Student: The target is a winged helix-turn-helix transcriptional regulator from Nitrosomonas sp.: MPERTEKEIYQIIWLIRRLFRAFAQKSAENLETFGISVADRAVMEFLYPEKKLSVPEIAKQYHVSRQHVQATVNSLLNQELVLSLENPRHKRSPHIMLNENGRMLFESVLRKDEETIKVLFSHLEKNDVHITLKTLQSLLAKLN

The starting binder is a nanobody: EVQLVESGGGLVQAGGSLRLSCVASGINARLLFMAWYRQPPGNERDWVATIQPRGTKYADSVKGRFTVSRDNAKNTLYLQMNSLEPEDTATYYCWDFVRDIWGQGTLVTVSS

Modelled complex:
Amino acid sequence: MPERTEKEIYQIIWLIRRLFRAFAQKSAENLETFGISVADRAVMEFLYPEKKLSVPEIAKQYHVSRQHVQATVNSLLNQELVLSLENPRHKRSPHIMLNENGRMLFESVLRKDEETIKVLFSHLEKNDVHITLKTLQSLLAKLN
Amino acid sequence: EVQLVESGGGLVQAGGSLRLSCVASGINARLLFMAWYRQPPGNERDWVATIQPRGTKYADSVKGRFTVSRDNAKNTLYLQMNSLEPEDTATYYCWDFVRDIWGQGTLVTVSS
């Protein structure tokens, strides 16, 4: 018979899948008012606050196709939220970074996220949140 | 520093129209990333519309009746409200969501 810890880890994995979808839906609702997509938000998060990354580098970290990332970067360029910078190592793979508006817009998104967290999760005990964060970080580190 | 001032509110009969203005003042104020919100009496602020470089978006409750636009030469954001209903009664606010600056609001009252 599997140990209780192994069964609980299986339940955690299943809950992570369900939570991912629920958070994505809530995020999309919040982001609609800023006029950006969940994909836009995700790429902006890899660039925040002042990171310079190429499309291949973002795609690797995000675990999505280069084509998907390129489409999102093109959308962010059209929204005037990012800059394309010359990449001295690979001239065909420019570096992307947030411009001032992009950084400030993402900060407004973070403030909206804080409001949502306060409304939905203020009932959580601080120690439980801390332990949960440490456990999730340990799991992610093992899988990288 | 940027300040936002709304105007154009007032009393209107159901089925009528109003145009609200939001004038930005301050050093080179630009209205690239703006939203309209409204606060019905005794309720929280509700999103109405967003305008940003990619385009515009509207809440379902106002689609087809409200149109947001801007005049960059005048640093003015507009909300054209047509086919007004009593449920549109609220204080209307403009919001620069990049700078996180709100206007003081303008009251719209729609009578039946």

Where do they meet?

Tutor: All structures and outcomes here come from computational prediction, not measurement. Numbering runs sequentially along each chain, with no antibody scheme.

The site is mostly helical. Binder Phe33, Trp95, Phe97 and Val98 cover a largely hydrophobic patch formed by target Phe34, Leu81, Asn101, Met104 and Leu105. Binder Trp47 and Thr50 rest against target Thr33. In the binder's CDR2 loop, Gln52, Pro53 and Arg54 gather around target Gln79, while Asp100 in CDR3 pairs with target Arg111.

Student: Do P53I, K57R and F97Y bring about stronger predicted binding than the starting design's?

Tutor: No, predicted binding weakens greatly. Originally, binder Pro53 touches target Gln79, Lys57 touches target Gly35, and Phe97 lies against target Phe34 and Leu105. The variant cannot be placed reliably, so the damage cannot be traced to one edit.

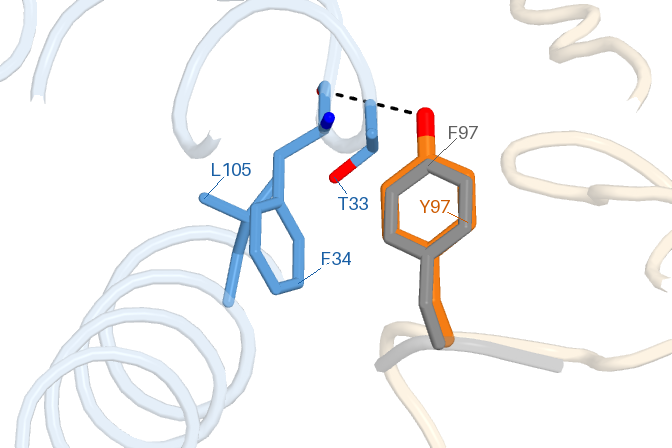
F97Y is shown near target Thr33, Phe34 and Leu105, with the old side chain gray, the new one orange and target residues blue. Only one of the repeated predictions is pictured each time, with dashes for its possible hydrogen bonds; the text follows the consensus of the predictions, so the two can differ.

Student: Do T50D and F97N reduce the modelled affinity?

Tutor: Yes, modelled affinity drops sharply, leaving no dependable pose. Binder Thr50 normally hydrogen-bonds to the backbone of target Thr33. Aspartate may fit poorly there, and asparagine probably cannot replace the Phe97 ring on a hydrophobic surface.

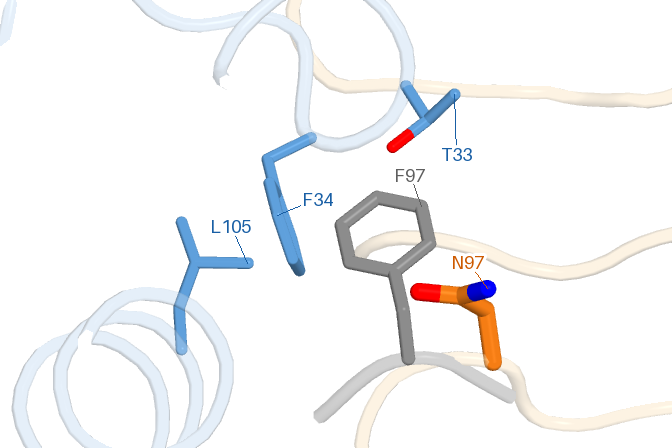
F97N is shown beside target Thr33, Phe34 and Leu105.

Student: Do N28G, M34A and D100N sacrifice predicted binding strength?

Tutor: No, predicted strength improves, and this becomes the running best. Binder positions 28 and 34 have no steady target contact before or after. Asn100 still rests on target Arg111 but loses the salt bridge, and binder Lys57 leaves target Gly35. These contacts do not explain the gain.

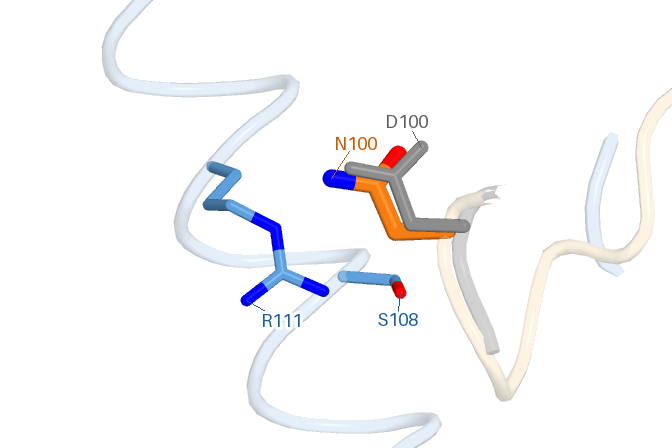
D100N is shown beside target Ser108 and Arg111.

Student: Does computed binding survive G28N and N100R intact?

Tutor: No, it is predicted to weaken severely, with no reliable placement. Asn28 simply restores a starting residue, so suspicion falls on binder Arg100, whose positive charge may repel target Arg111.

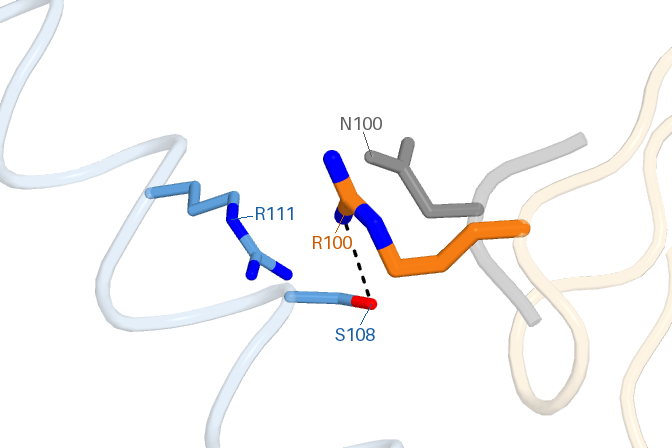
N100R is shown with target Ser108 and Arg111.

Student: Do R54P and R99L give stronger predicted binding than the running best?

Tutor: No, predicted binding is far weaker, and the pose is uncertain. Binder Arg54 forms a salt bridge with target Asp40 and a hydrogen bond with target Ser75. Proline can supply neither and may distort the loop. Binder Arg99 only grazes the target, though its replacement could also matter.

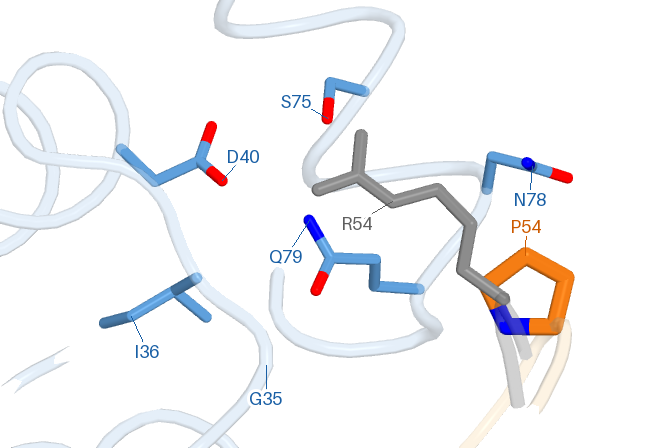
R54P is shown near target Asp40, Ser75 and Gln79.

Student: Do T50R, P53H and F97W reduce the expected affinity?

Tutor: Yes, expected affinity falls steeply. All three enlarge binder residues already touching the target: Thr50 at target Thr33, Pro53 at target Gln79 and Glu80, and Phe97 on the hydrophobic patch. Crowding is plausible, but there is no trustworthy pose to confirm it.

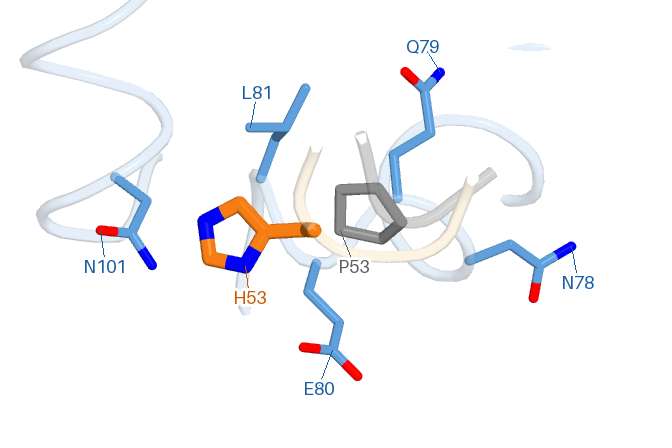
P53H is shown near target Gln79, Glu80 and Leu81.

Student: Do L32H, F33R and N100Y sacrifice modelled strength?

Tutor: Yes, much of the modelled strength goes, along with any clear pose. Binder Phe33 sits against target Leu81, Asn101 and Leu105, where a charged arginine probably fits badly. The edits at binder Leu32, near target Glu80, and Asn100, against target Arg111, may contribute.

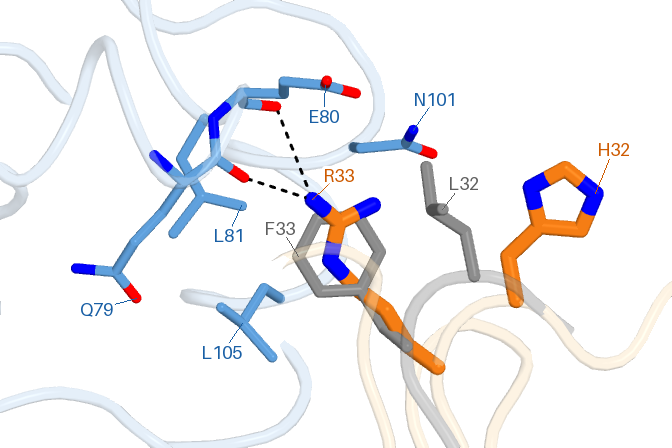
F33R and L32H are shown with target Glu80, Leu81, Asn101 and Leu105.

Student: Does predicted binding survive L32F, F97W and V98I intact?

Tutor: No, predicted binding weakens greatly, and no arrangement is convincing. Each edit stays hydrophobic but adds bulk. Binder Phe97 and Val98 both already press on target Leu105, so shape may matter as much as greasiness.

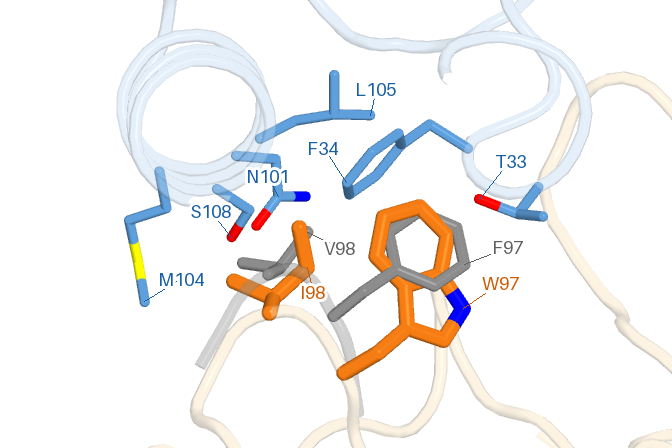
F97W and V98I are shown against target Phe34, Met104 and Leu105.

Student: Do F97Y and V98T bring about stronger computed binding?

Tutor: No, computed binding is much weaker. Binder Tyr97 keeps the old contacts and adds a hydrogen bond to the backbone of target Phe34. However, Thr98 loses target Met104, and binder Pro53 loses target Gln79. Burying two new hydroxyls may cost more than one hydrogen bond repays.

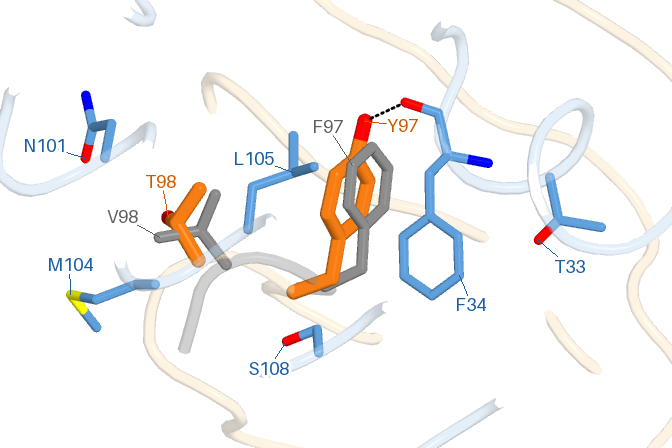
F97Y and V98T are shown with target Phe34, Asn101, Met104 and Leu105.

Student: Do T50R, P53T and R54T reduce predicted affinity?

Tutor: Yes, predicted affinity decreases. Binder Arg50 and Lys57 gain salt bridges to target Glu32, and Thr53 hydrogen-bonds to the backbone of target Gln79. But position 50 releases target Thr33, Thr54 lacks the bonds to target Asp40 and Ser75, and binder Trp47 and Phe33 lose packing. The new polar contacts apparently fail to compensate.

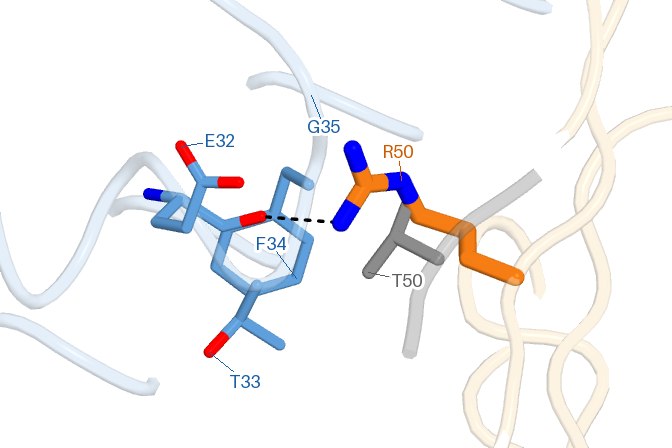
T50R is shown beside target Glu32, Thr33, Phe34 and Gly35.

Student: Do L32I, R54H and K57P sacrifice expected binding strength?

Tutor: Yes, a large loss is expected, with no settled pose. Histidine is shorter than binder Arg54 and mostly neutral, so it probably cannot keep the bridge to target Asp40. Binder Leu32 and Lys57 only brush the target, though proline at 57 could disturb the backbone.

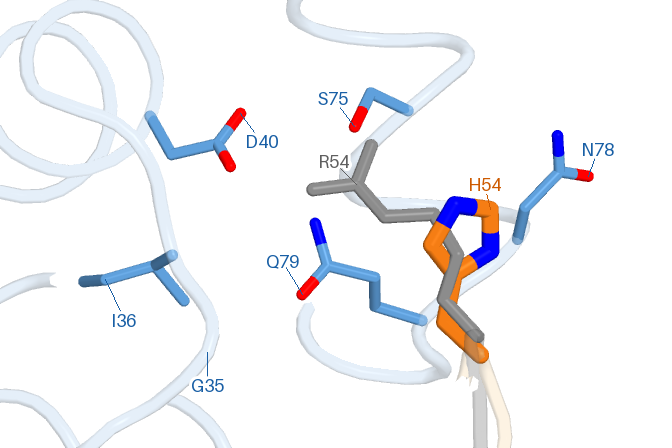
R54H is shown near target Asp40, Ser75 and Gln79.

Student: Does modelled binding survive Q52G, R54N and G55V intact?

Tutor: Yes, and modelled binding improves, so all three edits carry forward. Binder Gly52 gives up hydrogen bonds to target Gly35 and Gln79. Asn54 leaves target Asp40 and Ser75 for target Asn78, bonding to both its backbone and side chain, while Val55 lightly touches target Gly35 and Gln79. The loop seems to find another grip, though no edit can be credited alone.

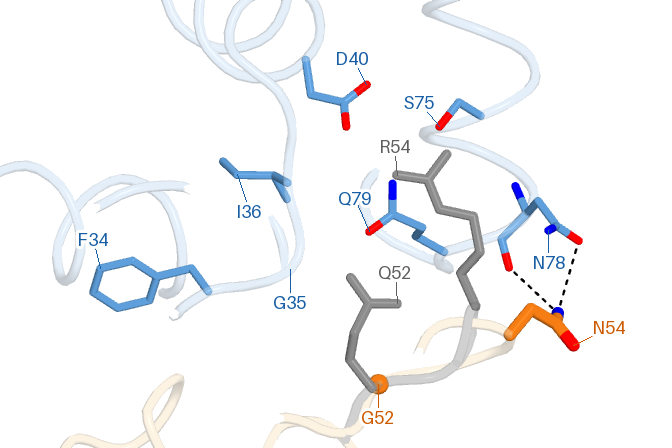
R54N and Q52G are shown with target Gly35, Asp40, Ser75, Asn78 and Gln79.

Student: Do L32I, F97K and R99K give stronger predicted binding than this running best?

Tutor: No, predicted binding weakens drastically, and placement becomes unreliable. The edits at binder 32 and 99 are conservative and peripheral. F97K is the likelier cause, since it swaps the ring on target Phe34 and Leu105 for a charged chain.

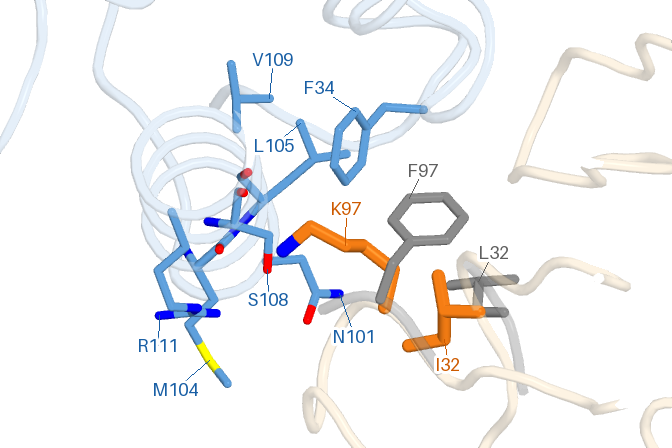
F97K and L32I are shown near target Phe34, Asn101 and Leu105, with the variant laid onto the earlier design's pose.

Student: Do L32D, N54R and V55F reduce computed affinity?

Tutor: Yes, computed affinity decreases. Binder Arg54 keeps a hydrogen bond to the backbone of target Asn78 and gains a salt bridge to target Glu80, but loses the side-chain bond and packing with Asn78. Binder Phe55 settles on target Gly35, and Asp32 only skims target Asn101. The close fit between asparagines may be worth more than the new bridge.

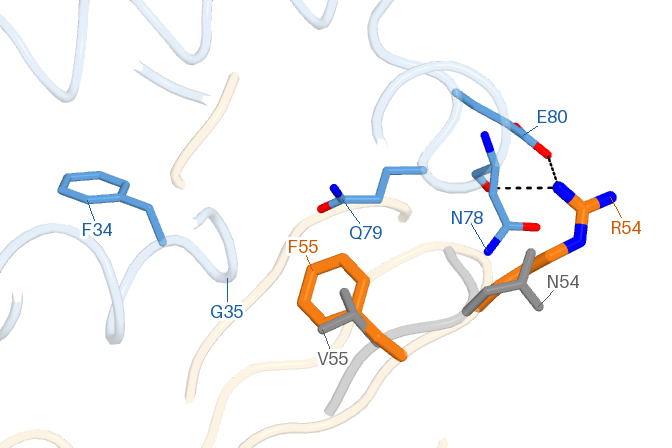
N54R and V55F are shown beside target Gly35, Asn78 and Glu80.

Student: Do F33Y, V98R and N100D sacrifice predicted strength?

Tutor: No, predicted strength is roughly preserved, but the edits are not kept. Binder Tyr33 retains its packing and adds hydrogen bonds to the backbones of target Gln79 and Glu80. Arg98 bonds to target Asn101 but loses target Leu105, and Asp100 restores the bridge to target Arg111. Gains and losses may cancel.

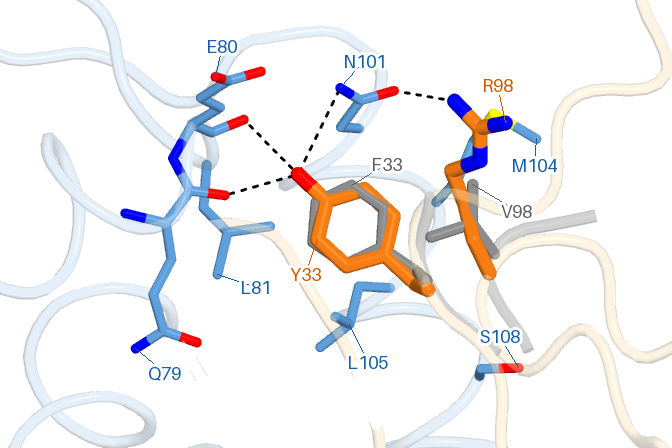
F33Y and V98R are shown with target Gln79, Glu80, Asn101 and Leu105.

Student: Does expected binding survive T50Y, P53Y and N100E intact?

Tutor: No, it is expected to weaken greatly, and no credible pose emerges. Binder Thr50 fits against target Thr33 and Phe34, and Pro53 against target Gln79 and Glu80, so tyrosines may crowd both spots. Any attraction between binder Glu100 and target Arg111 is evidently insufficient.

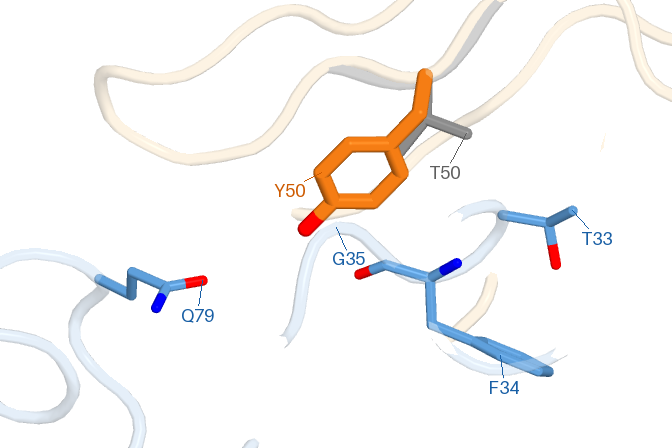
T50Y is shown near target Thr33, Phe34 and Gly35, with the variant laid onto the earlier design's pose.

Student: Do F33V, N54G and F97G bring about stronger modelled binding?

Tutor: No, modelled binding is far weaker. Binder Val33 touches target Phe34 in place of Leu81, Asn101 and Leu105. Gly54 loses target Asn78, and Gly97 keeps only its backbone hydrogen bond to target Ser108. New contacts, including a salt bridge from binder Arg30 to target Glu80, seem unable to replace so much packing.

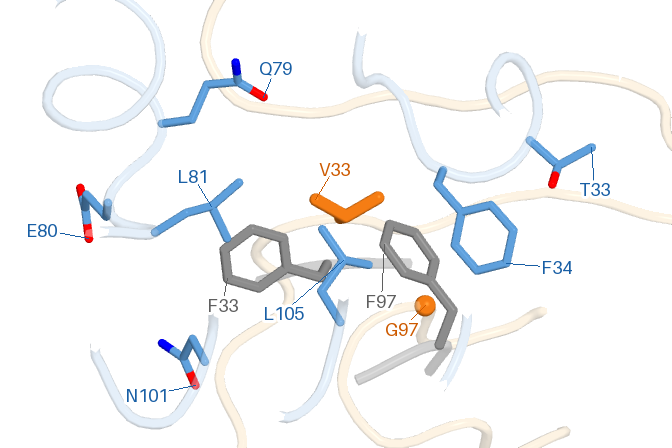
F33V and F97G are shown with target Phe34, Leu81, Asn101 and Leu105.

Student: Do R30N and P53Q reduce predicted affinity?

Tutor: No, predicted affinity increases, and both edits are kept. Binder Gln53 preserves proline's contacts with target Gln79 and Glu80 and adds a hydrogen bond to Glu80. That could explain the gain, though R30N may help indirectly despite having no steady contact before or after.

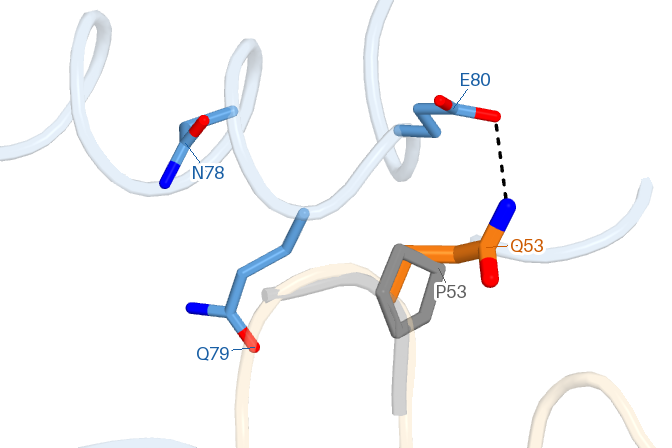
P53Q is shown beside target Asn78, Gln79 and Glu80.

Student: Which design is best overall?

Tutor: The one combining N28G, R30N, M34A, Q52G, P53Q, R54N, G55V and D100N, which is predicted to bind far better than the start, in a confidently modelled pose: EVQLVESGGGLVQAGGSLRLSCVASGIGANLLFAAWYRQPPGNERDWVATIGQNVTKYADSVKGRFTVSRDNAKNTLYLQMNSLEPEDTATYYCWDFVRNIWGQGTLVTVSS

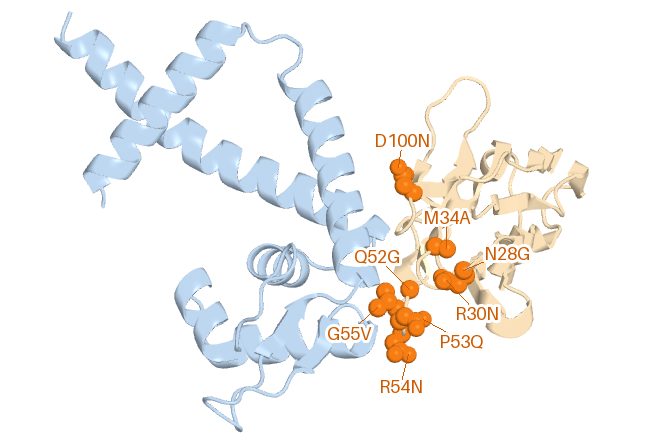
The final complex is shown with the target pale blue, the binder pale orange and side chains that differ from the start as orange spheres.

Student: What does this target want from a binder?

Tutor: The predictions favor a hydrophobic core, with binder Phe33, Trp95, Phe97 and Val98 covering target Phe34, Leu81, Met104 and Leu105. Position 33 seems to need an aromatic ring, and every variant replacing Phe97 fares far worse, although each carries other edits too. Alongside, they favor binder Trp47 and a compact Thr50 against target Thr33.

At the rim, they favor neutral amides: binder Gln53 at target Glu80, Asn54 at target Asn78, and Asn100 at target Arg111, with binder Gly52 and Val55 accompanying Asn54. They argue against adding charge or bulk at binder 50 and 97, placing a positive charge beside target Arg111, and trading close packing for extra salt bridges.